Designing a minibinder against an Actinomycetota VOC family protein

The target was a VOC family protein from Actinomycetota.

Target sequence: MLDKTGGHDGKAAASGNRDRRSGSHGTVLLAIATEDPDRTAQFCVDVFEFKRVREARGIWGHGHILSDGTINLAILKFVTDAAAGVEKGVGFRGLHHIGFEVDDVDGTAARVEAAGASARSDIDDALGIPHDGPIKGEFKYEGPDGVVFDLSQPGVWQLS

Starting binder sequence: MKEFLKYNTYYANKFWQSVQEEGKADTPDGKRAESLASQLFLTVDAMSKNPTEELLEKIKSLLAQVHELHLKMFPKDEELIKLFKQAKEAQKKV

The predicted pose of the binder on its target:
């Protein structure tokens, strides 16, 4: 049987009905800050058999995006303290932030703020992530323990 | 001032992203684009930490240079045009 769908219209509507209840699709990203993205990425490939998905290259920094089929692992080197988050800075090494995929970024963001967490617009601005664009992804927030997390609509991160 | 710095950062990032997405990074214009966008990005960062008139004028000069190259490479890119206009509007307030 062919794996390719026959009809592109109604594919989601025909099989899904409205049982998608909006909310979180779960953790889709862990980010590690490092001074040596090549070494850290190779360690993950060699030891844990992560696959290389793509390069992350921007003027804010660079790194590698890996996946183990469950999440993306971003191995990142930042070039400014603001892009890394000023409380961490470019010298920070370790777990940096967690990304969640949600169906409704704006609605989830409203719940985040109602729960007392704050937008990290300073990081988004430093990374060049506009909030008024057609794609809503990687919007940064700070949770109650000071952990930075981000919200992305479906399609921003590929699990494989 | 915050808006001016923000939109220059957005513009620099999007310009370089567009160069990469169009496969132009290894061309002479693409290498110049990386250099100019990086200088603009880093100068904005320096200004945000310690504002000076010298840094402000450097940002204005780099913005013009990035814009010239943007128009040469992607004259019809609507998102880049929008970001440049936002940076220029914010510039009037500084």
């Amino acid at each position: 049987m062919l794996d390719k769908t026959g009809g592109h219209d109604g594919k989601a509507a025909a099989s899904g009905n409205r049982d998608r209840r909006s909310g979180s699709h779960g953790t889709v990203l862990l980010a590690i800050a490092t001074e040596d993205p090549d070494r850290t990425a190779q360690f993950c490939v060699d030891v844990f058999e992560f696959k290389r998905v793509r390069e992350a290259r921007g003027i804010w920094g660079h790194g590698h995006i890996l996946s183990d089929g469950t999440i993306n692992l971003a191995i990142l080197k930042f070039v400014t303290d603001a892009a890394a988050g000023v409380e961490k800075g470019v010298g920070f090494r370790g777990l940096h932030h967690i990304g969640f995929e949600v169906d409704d970024v704006d609605g989830t963001a409203a719940r985040v703020e109602a729960a007392g967490a704050s937008a990290r617009s300073d990081i988004d601005d430093a990374l060049g992530i506009p909030h008024d664009g057609p794609i809503k992804g990687e919007f940064k927030y700070e949770g109650p323990d000071g952990v930075v997390f981000d919200l992305s609509q479906p399609g921003v991160w590929q699990l494989s | 001032m915050k808006e001016f710095l923000k939109y220059n950062t957005y513009y620099a990032n999007k310009f370089w992203q567009s160069v990469q997405e169009e496969g132009k990074a290894d061309t002479p214009d693409g290498k110049r684009a990386e250099s100019l966008a990086s200088q603009l990005f880093l100068t904005v960062d320096a200004m945000s930490k310690n504002p000076t008139e010298e840094l402000l004028e450097k940002i204005k000069s780099l913005l013009a240079q990035v814009h010239e190259l943007h128009l040469k490479m992607f004259p019809k890119d609507e998102e880049l045009i929008k970001l440049f206009k936002q940076a220029k509007e914010a510039q009037k307030k500084v």

Every structure described here, and every gain, loss or tie in binding, was a computational estimate rather than a measurement.

Mutant 1. Scoring of the binder substitutions Asp45Trp and Lys82Glu placed them far below the baseline, the starting design, in predicted binding. Asp45, on helix 2, had rested against the target's Thr80, while Lys82, on helix 4, had only grazed the target's Asp132. The mutant could not be placed reliably on the target, so there were no new contacts to inspect. Tryptophan may have been too bulky beside Thr80, and glutamate may have been repelled by Asp132, but either substitution could have caused the loss. Both were dropped.

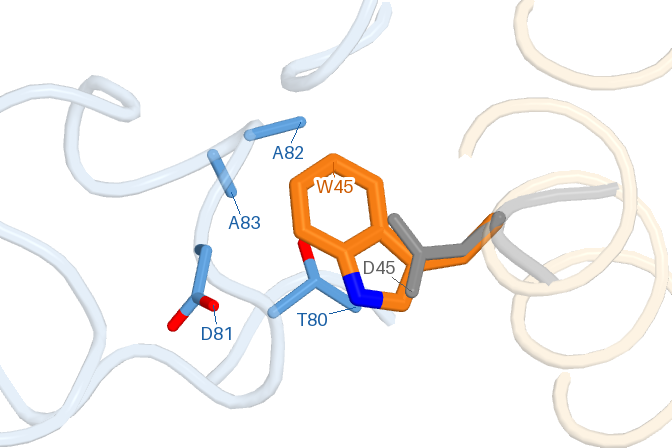
Asp45Trp overlaid on the earlier design's pose near the target's Thr80, Asp81, Ala82 and Ala83, with the old side chain gray, the new one orange and target residues blue. Only one of the repeated predictions is pictured each time, with dashes for its possible hydrogen bonds; the description keeps to bonds found in a majority of the models.

Mutant 2. Introducing Lys14Met and Trp16Met, both on helix 1, improved predicted binding. Lys14 had made no consistent contact, whereas Met14 lay against the target's Pro130, a plausible match between nonpolar surfaces. Trp16 had covered the target's Gly58 and Ile59, and the slimmer Met16 kept the contact with Ile59. Elsewhere, the binder's Asn13 gained a hydrogen bond to the backbone of target Gly128, and its Glu34 formed a salt bridge with target Arg57. The pair may have let the binder settle more closely, though neither substitution could be credited alone. This mutant became the baseline.

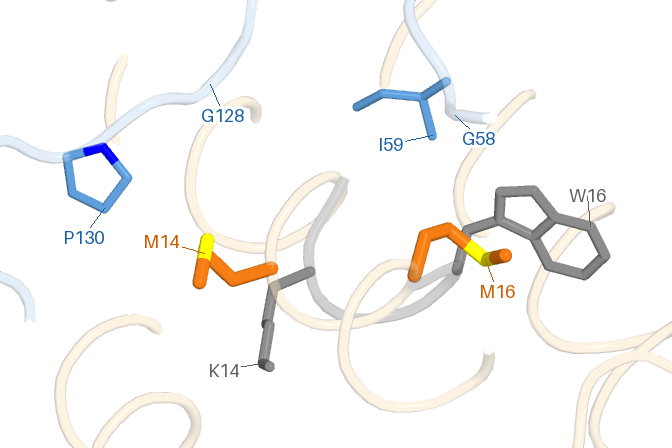
Lys14Met and Trp16Met with the target's Gly58, Ile59, Gly128 and Pro130.

Mutant 3. The takeaway for Ala37Met was that predicted binding deteriorated sharply. Ala37, on helix 2, had just brushed the target's Ile59, and with methionine there the model found no dependable binding arrangement. A light contact can look like room to grow, but here the alanine's methyl group probably filled what little space there was. Ala37 stayed.

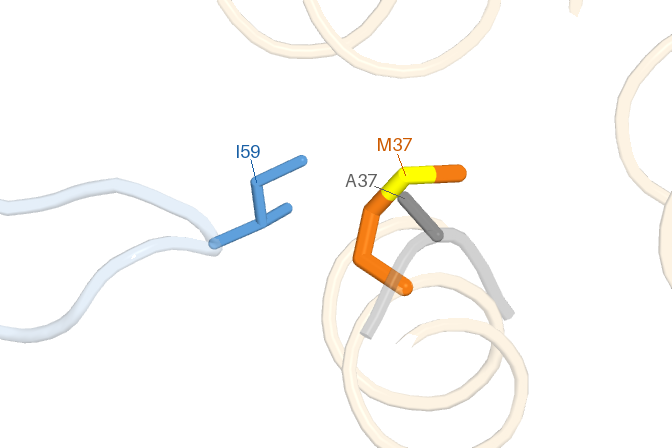
Ala37Met overlaid on the earlier design's pose beside the target's Ile59.

Mutant 4. Asn13Phe with Phe41Ile scored far below the baseline in predicted binding. Asn13, on helix 1, had touched the target's Ile59 and Gly128 and hydrogen-bonded to the backbone at Leu127 and Gly128. Phe41, on helix 2, had spread across the target's Ile59, Trp60, Val79 and Thr80. No trustworthy complex emerged for the mutant. A phenylalanine side chain cannot make an amide's hydrogen bonds, and isoleucine lacks a ring's broad face, so either substitution could have removed an anchor. Neither was kept.

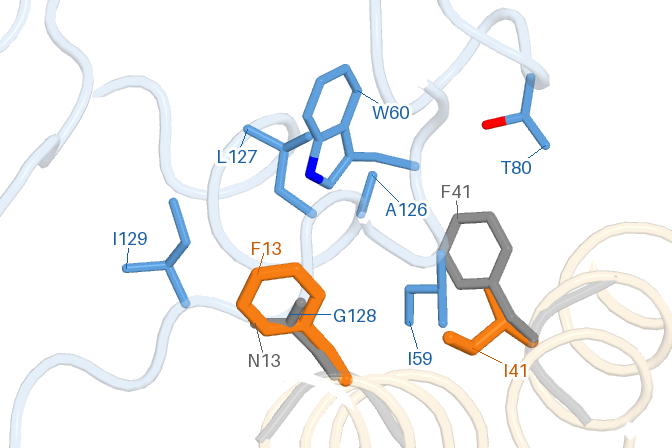
Asn13Phe and Phe41Ile overlaid on the earlier design's pose among the target's Ile59, Trp60, Thr80 and Ala126 to Ile129.

Mutant 5. Combining Met16Tyr with Asp45Thr brought a steep decline in predicted binding. Met16 had leaned on the target's Ile59 from helix 1, and Asp45 on the target's Thr80 from helix 2, but the mutant's position on the target was too uncertain to read. A rigid tyrosine may have fitted less easily than flexible methionine, or branched threonine may have suited the helix poorly. As in the first mutant, position 45 changed alongside another, leaving its own role unresolved. The baseline stood.

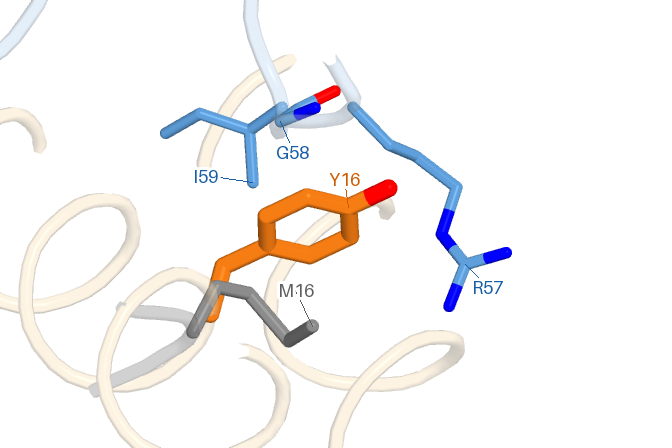
Met16Tyr overlaid on the earlier design's pose near the target's Arg57, Gly58 and Ile59.

Mutant 6. For Lys82Arg, the takeaway was that predicted binding improved. In the baseline, Lys82 on helix 4 by now formed a salt bridge with the target's Asp132, and Arg82 preserved it. Arginine's flat guanidinium group can meet a carboxylate with paired hydrogen bonds, so the gain may have come from a better version of the same interaction. That reading also agreed with the poor showing of the mutant containing Glu82. Arg82 joined Met14 and Met16 in the new baseline.

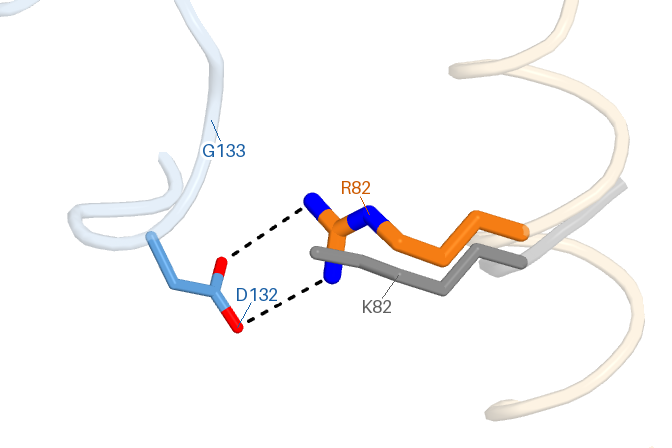
Lys82Arg beside the target's Asp132 and Gly133.

Mutant 7. Scoring of Glu34Gln put its predicted binding below the baseline. Glu34, on helix 2, had formed a salt bridge with the target's Arg57, whereas Gln34 held no lasting contact. Because glutamine is nearly the same size and shape as glutamate, this was a fairly clean test of charge, and it suggested that the negative charge was what held Arg57. Glu34 was retained.

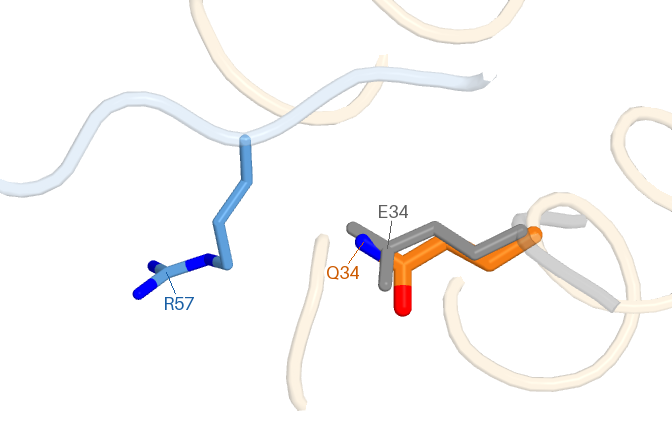
Glu34Gln beside the target's Arg57.

Mutant 8. Introducing Asn8Ser produced essentially no shift in predicted binding. Neither side chain at this helix 1 position engaged the target consistently. Contacts did appear elsewhere: the binder's Gln20 met target Arg57, its Leu83 met target Pro130, and its Gln86 hydrogen-bonded to target Asp132. They brought no clear benefit, a reminder that additional contacts in a model need not mean a better design. The substitution was not adopted.

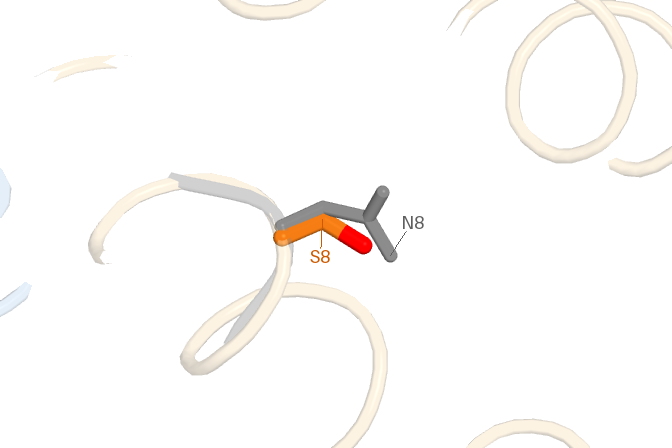
Asn8Ser, with no target residue near enough to be drawn.

Mutant 9. The takeaway for Thr9Lys with Met16Phe, both on helix 1, was a large deterioration in predicted binding. Thr9 had lightly touched the target's Ile59 and its Asp125 to Gly128 stretch; Lys9 hydrogen-bonded to the backbone of Asp125 and lay against Ala126. Phe16 touched the target's Arg57, Gly58 and Ile59, as Met16 did in this baseline. The binder as a whole shifted, however. Its Tyr7, Met14 and Gln20 picked up contacts with target Asp132, Lys4 and Arg57, respectively, while its Lys6 and Tyr10 lost their hold on the Asp125 contacts they had made, including Tyr10's hydrogen bond. One or both larger side chains probably pushed helix 1 out of place. Both were discarded.

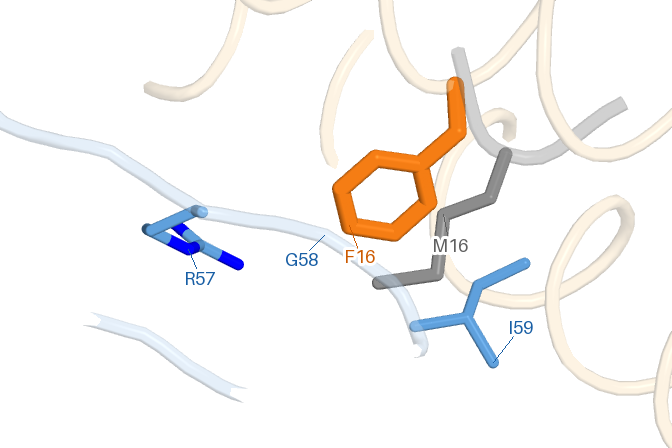
Met16Phe with the target's Arg57, Gly58 and Ile59.

Mutant 10. Ala12Pro with Asn13Arg, again on helix 1, scored far beneath the baseline in predicted binding. Locally, little looked amiss. Pro12 pressed on the target's Ile59, which Ala12 had only skimmed. Arg13 kept Asn13's contacts with target Ile59 and Gly128 and hydrogen-bonded to the backbone at both Leu127 and Gly128. The binder's Lys49 even gained a salt bridge with target Asp81. But the binder's Tyr10 lost its hydrogen bond and packing with target Asp125, along with its contact with Ile129. Proline lacks the backbone NH that a helix needs and may have distorted this one, although the larger arginine could also have been responsible. Neither was carried forward.

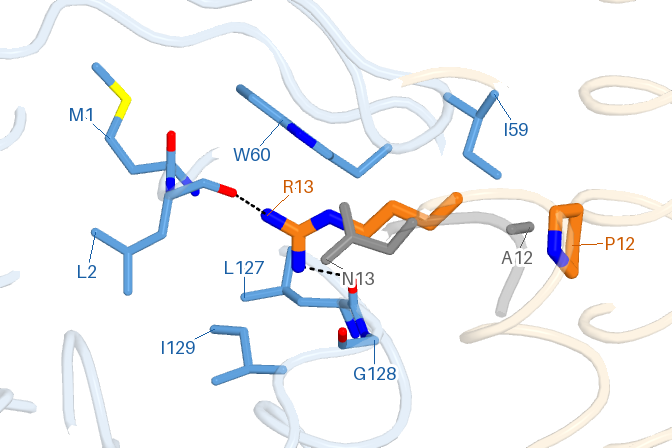
Ala12Pro and Asn13Arg near the target's Met1, Leu2, Ile59, Trp60 and Leu127 to Ile129.

Mutant 11. Introducing Ile59Val in the binder's helix 3 led to a decline in predicted binding. This residue, distinct from the target's own Ile59, had no regular contact with the target before or after. The binder's Met16 slipped off target Gly58, but that small change offered little explanation. The shorter valine may have loosened the binder's internal packing. Isoleucine stayed.

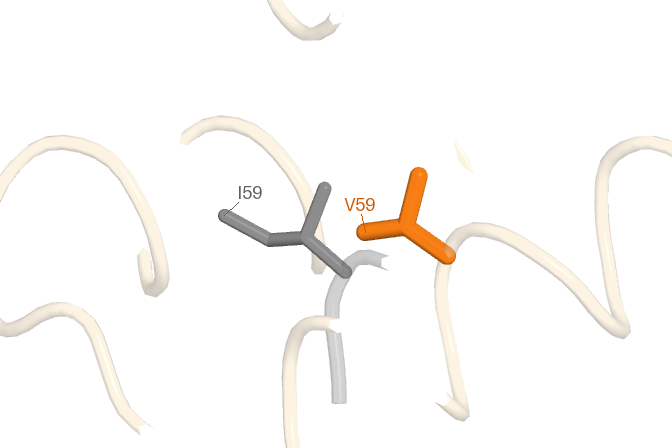
The binder's Ile59Val, with no target residue close enough to show.

Mutant 12. For Tyr10Lys with Glu34Tyr, the takeaway was that predicted binding deteriorated. Tyr10, on helix 1, had hydrogen-bonded to the target's Asp125 and lain along Asp125, Gly128, Ile129 and Pro130. Lys10 kept only Gly128 and Pro130, and despite its positive charge it formed no salt bridge with Asp125. On helix 2, Tyr34 touched the target's Arg57 but could not replace the salt bridge. The binder's Asn13 gained packing against target Leu127, and its Met16 left target Gly58. Each substitution had given up a polar interaction, so both may have contributed. The baseline was unchanged.

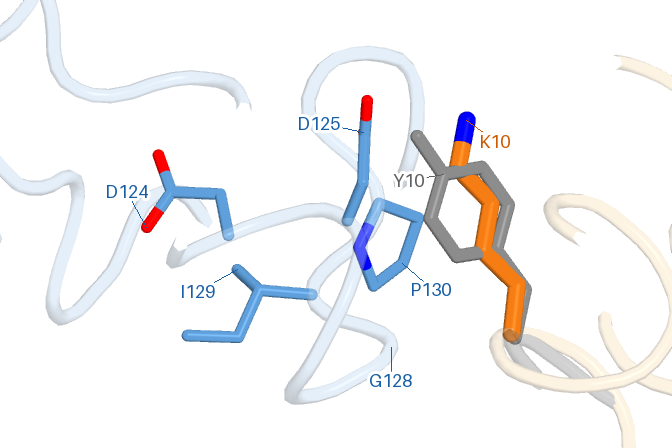
Tyr10Lys with the target's Asp124, Asp125, Gly128, Ile129 and Pro130.

Mutant 13. Scoring of Phe41Tyr placed it about level with the baseline in predicted binding. On helix 2, Tyr41 kept the contacts with the target's Ile59 and Thr80 and added hydrogen bonds to Thr80 and the backbone of Ala126, but lost the packing against Trp60 and Val79. The new polar interactions seemed to roughly repay the lost nonpolar ones. With no clear advantage to tyrosine, Phe41 remained.

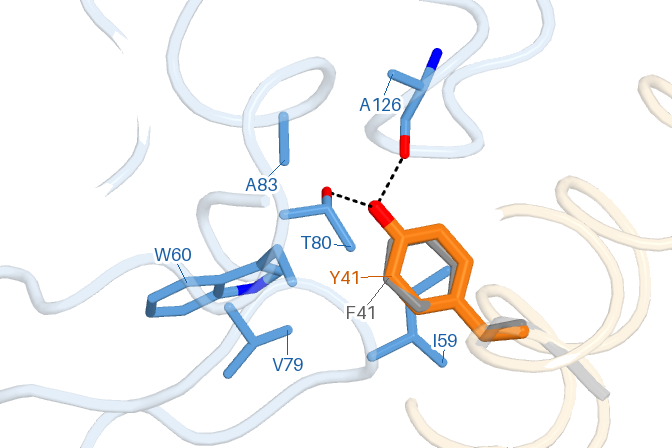
Phe41Tyr among the target's Ile59, Trp60, Val79, Thr80, Ala83 and Ala126.

Mutant 14. Introducing Leu42Pro caused a severe decline in predicted binding. Leu42 had made only glancing contact with the target's Val79 and Thr80, yet the mutant yielded no credible placement. Since so little direct contact was at stake, the likelier cause was proline disrupting helix 2 immediately beside the binder's Phe41. Leu42 was kept.

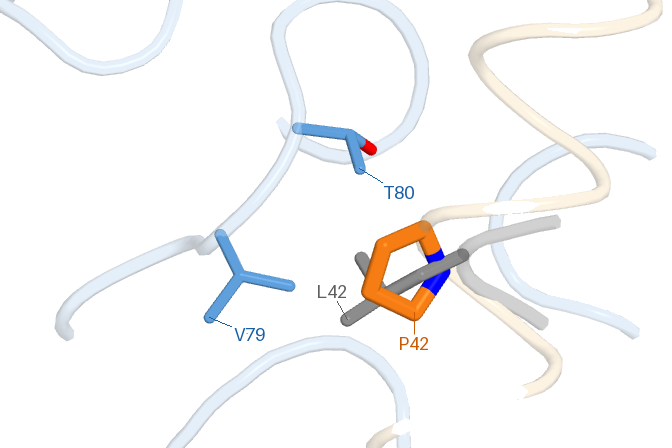
Leu42Pro overlaid on the earlier design's pose near the target's Val79 and Thr80.

Mutant 15. The takeaway for Phe74Leu was that predicted binding improved. This binder loop position made no persistent target contact with either side chain, so the contacts did not explain the gain, though leucine may have suited the binder's own fold better. The binder's Met16 again lost touch with target Gly58, which suggested that this contact was dispensable. The substitution was carried forward.

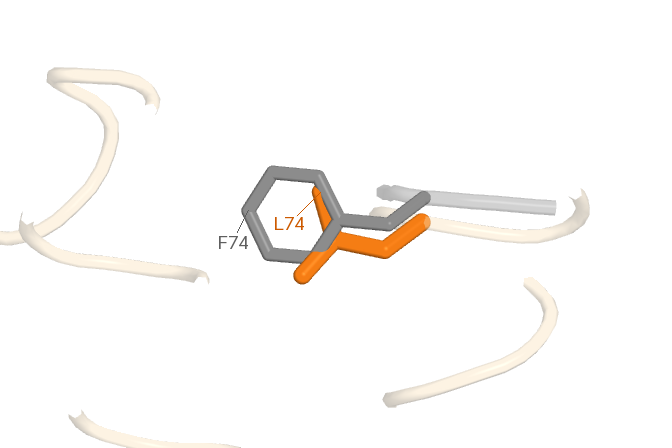
Phe74Leu, with no target residue near enough to appear.

This last mutant was the best design overall. It carried Lys14Met, Trp16Met, Phe74Leu and Lys82Arg, had a confidently modelled interface, and was predicted to bind far better than the starting design.

Final binder sequence: MKEFLKYNTYYANMFMQSVQEEGKADTPDGKRAESLASQLFLTVDAMSKNPTEELLEKIKSLLAQVHELHLKMLPKDEELIRLFKQAKEAQKKV

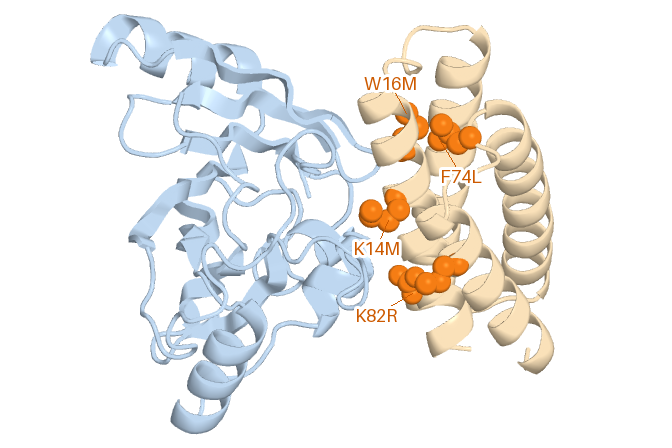
The final complex, with the target pale blue, the binder pale orange and side chains that differ from the start shown as orange spheres.

The predictions favored a binder whose helix 1 followed the target's Asp125 to Pro130 stretch. That meant tyrosine at binder position 10 to pack there and hydrogen-bond to Asp125, a hydrogen-bond donor such as asparagine at 13 for the target backbone, and methionines at 14 and 16, tested as a pair, against target Pro130 and Ile59. On helix 2, they favored a small residue at 37 and an aromatic ring at 41, phenylalanine or tyrosine, beside target Ile59. Charges did best when complementary, with arginine at binder position 82 facing target Asp132 and glutamate at 34 facing target Arg57, although the latter bridge was not among the final model's contacts. Away from the interface, the binder fared better with isoleucine at 59 and leucine at 74.

The predictions argued against added bulk at binder position 37, proline within the contacting helices, loss of the charge at 34, and changes that pulled Tyr10 away from target Asp125. Replacing the binder's Asp45 or returning a ring to position 16 also looked risky, but those substitutions were only tested in combination with others.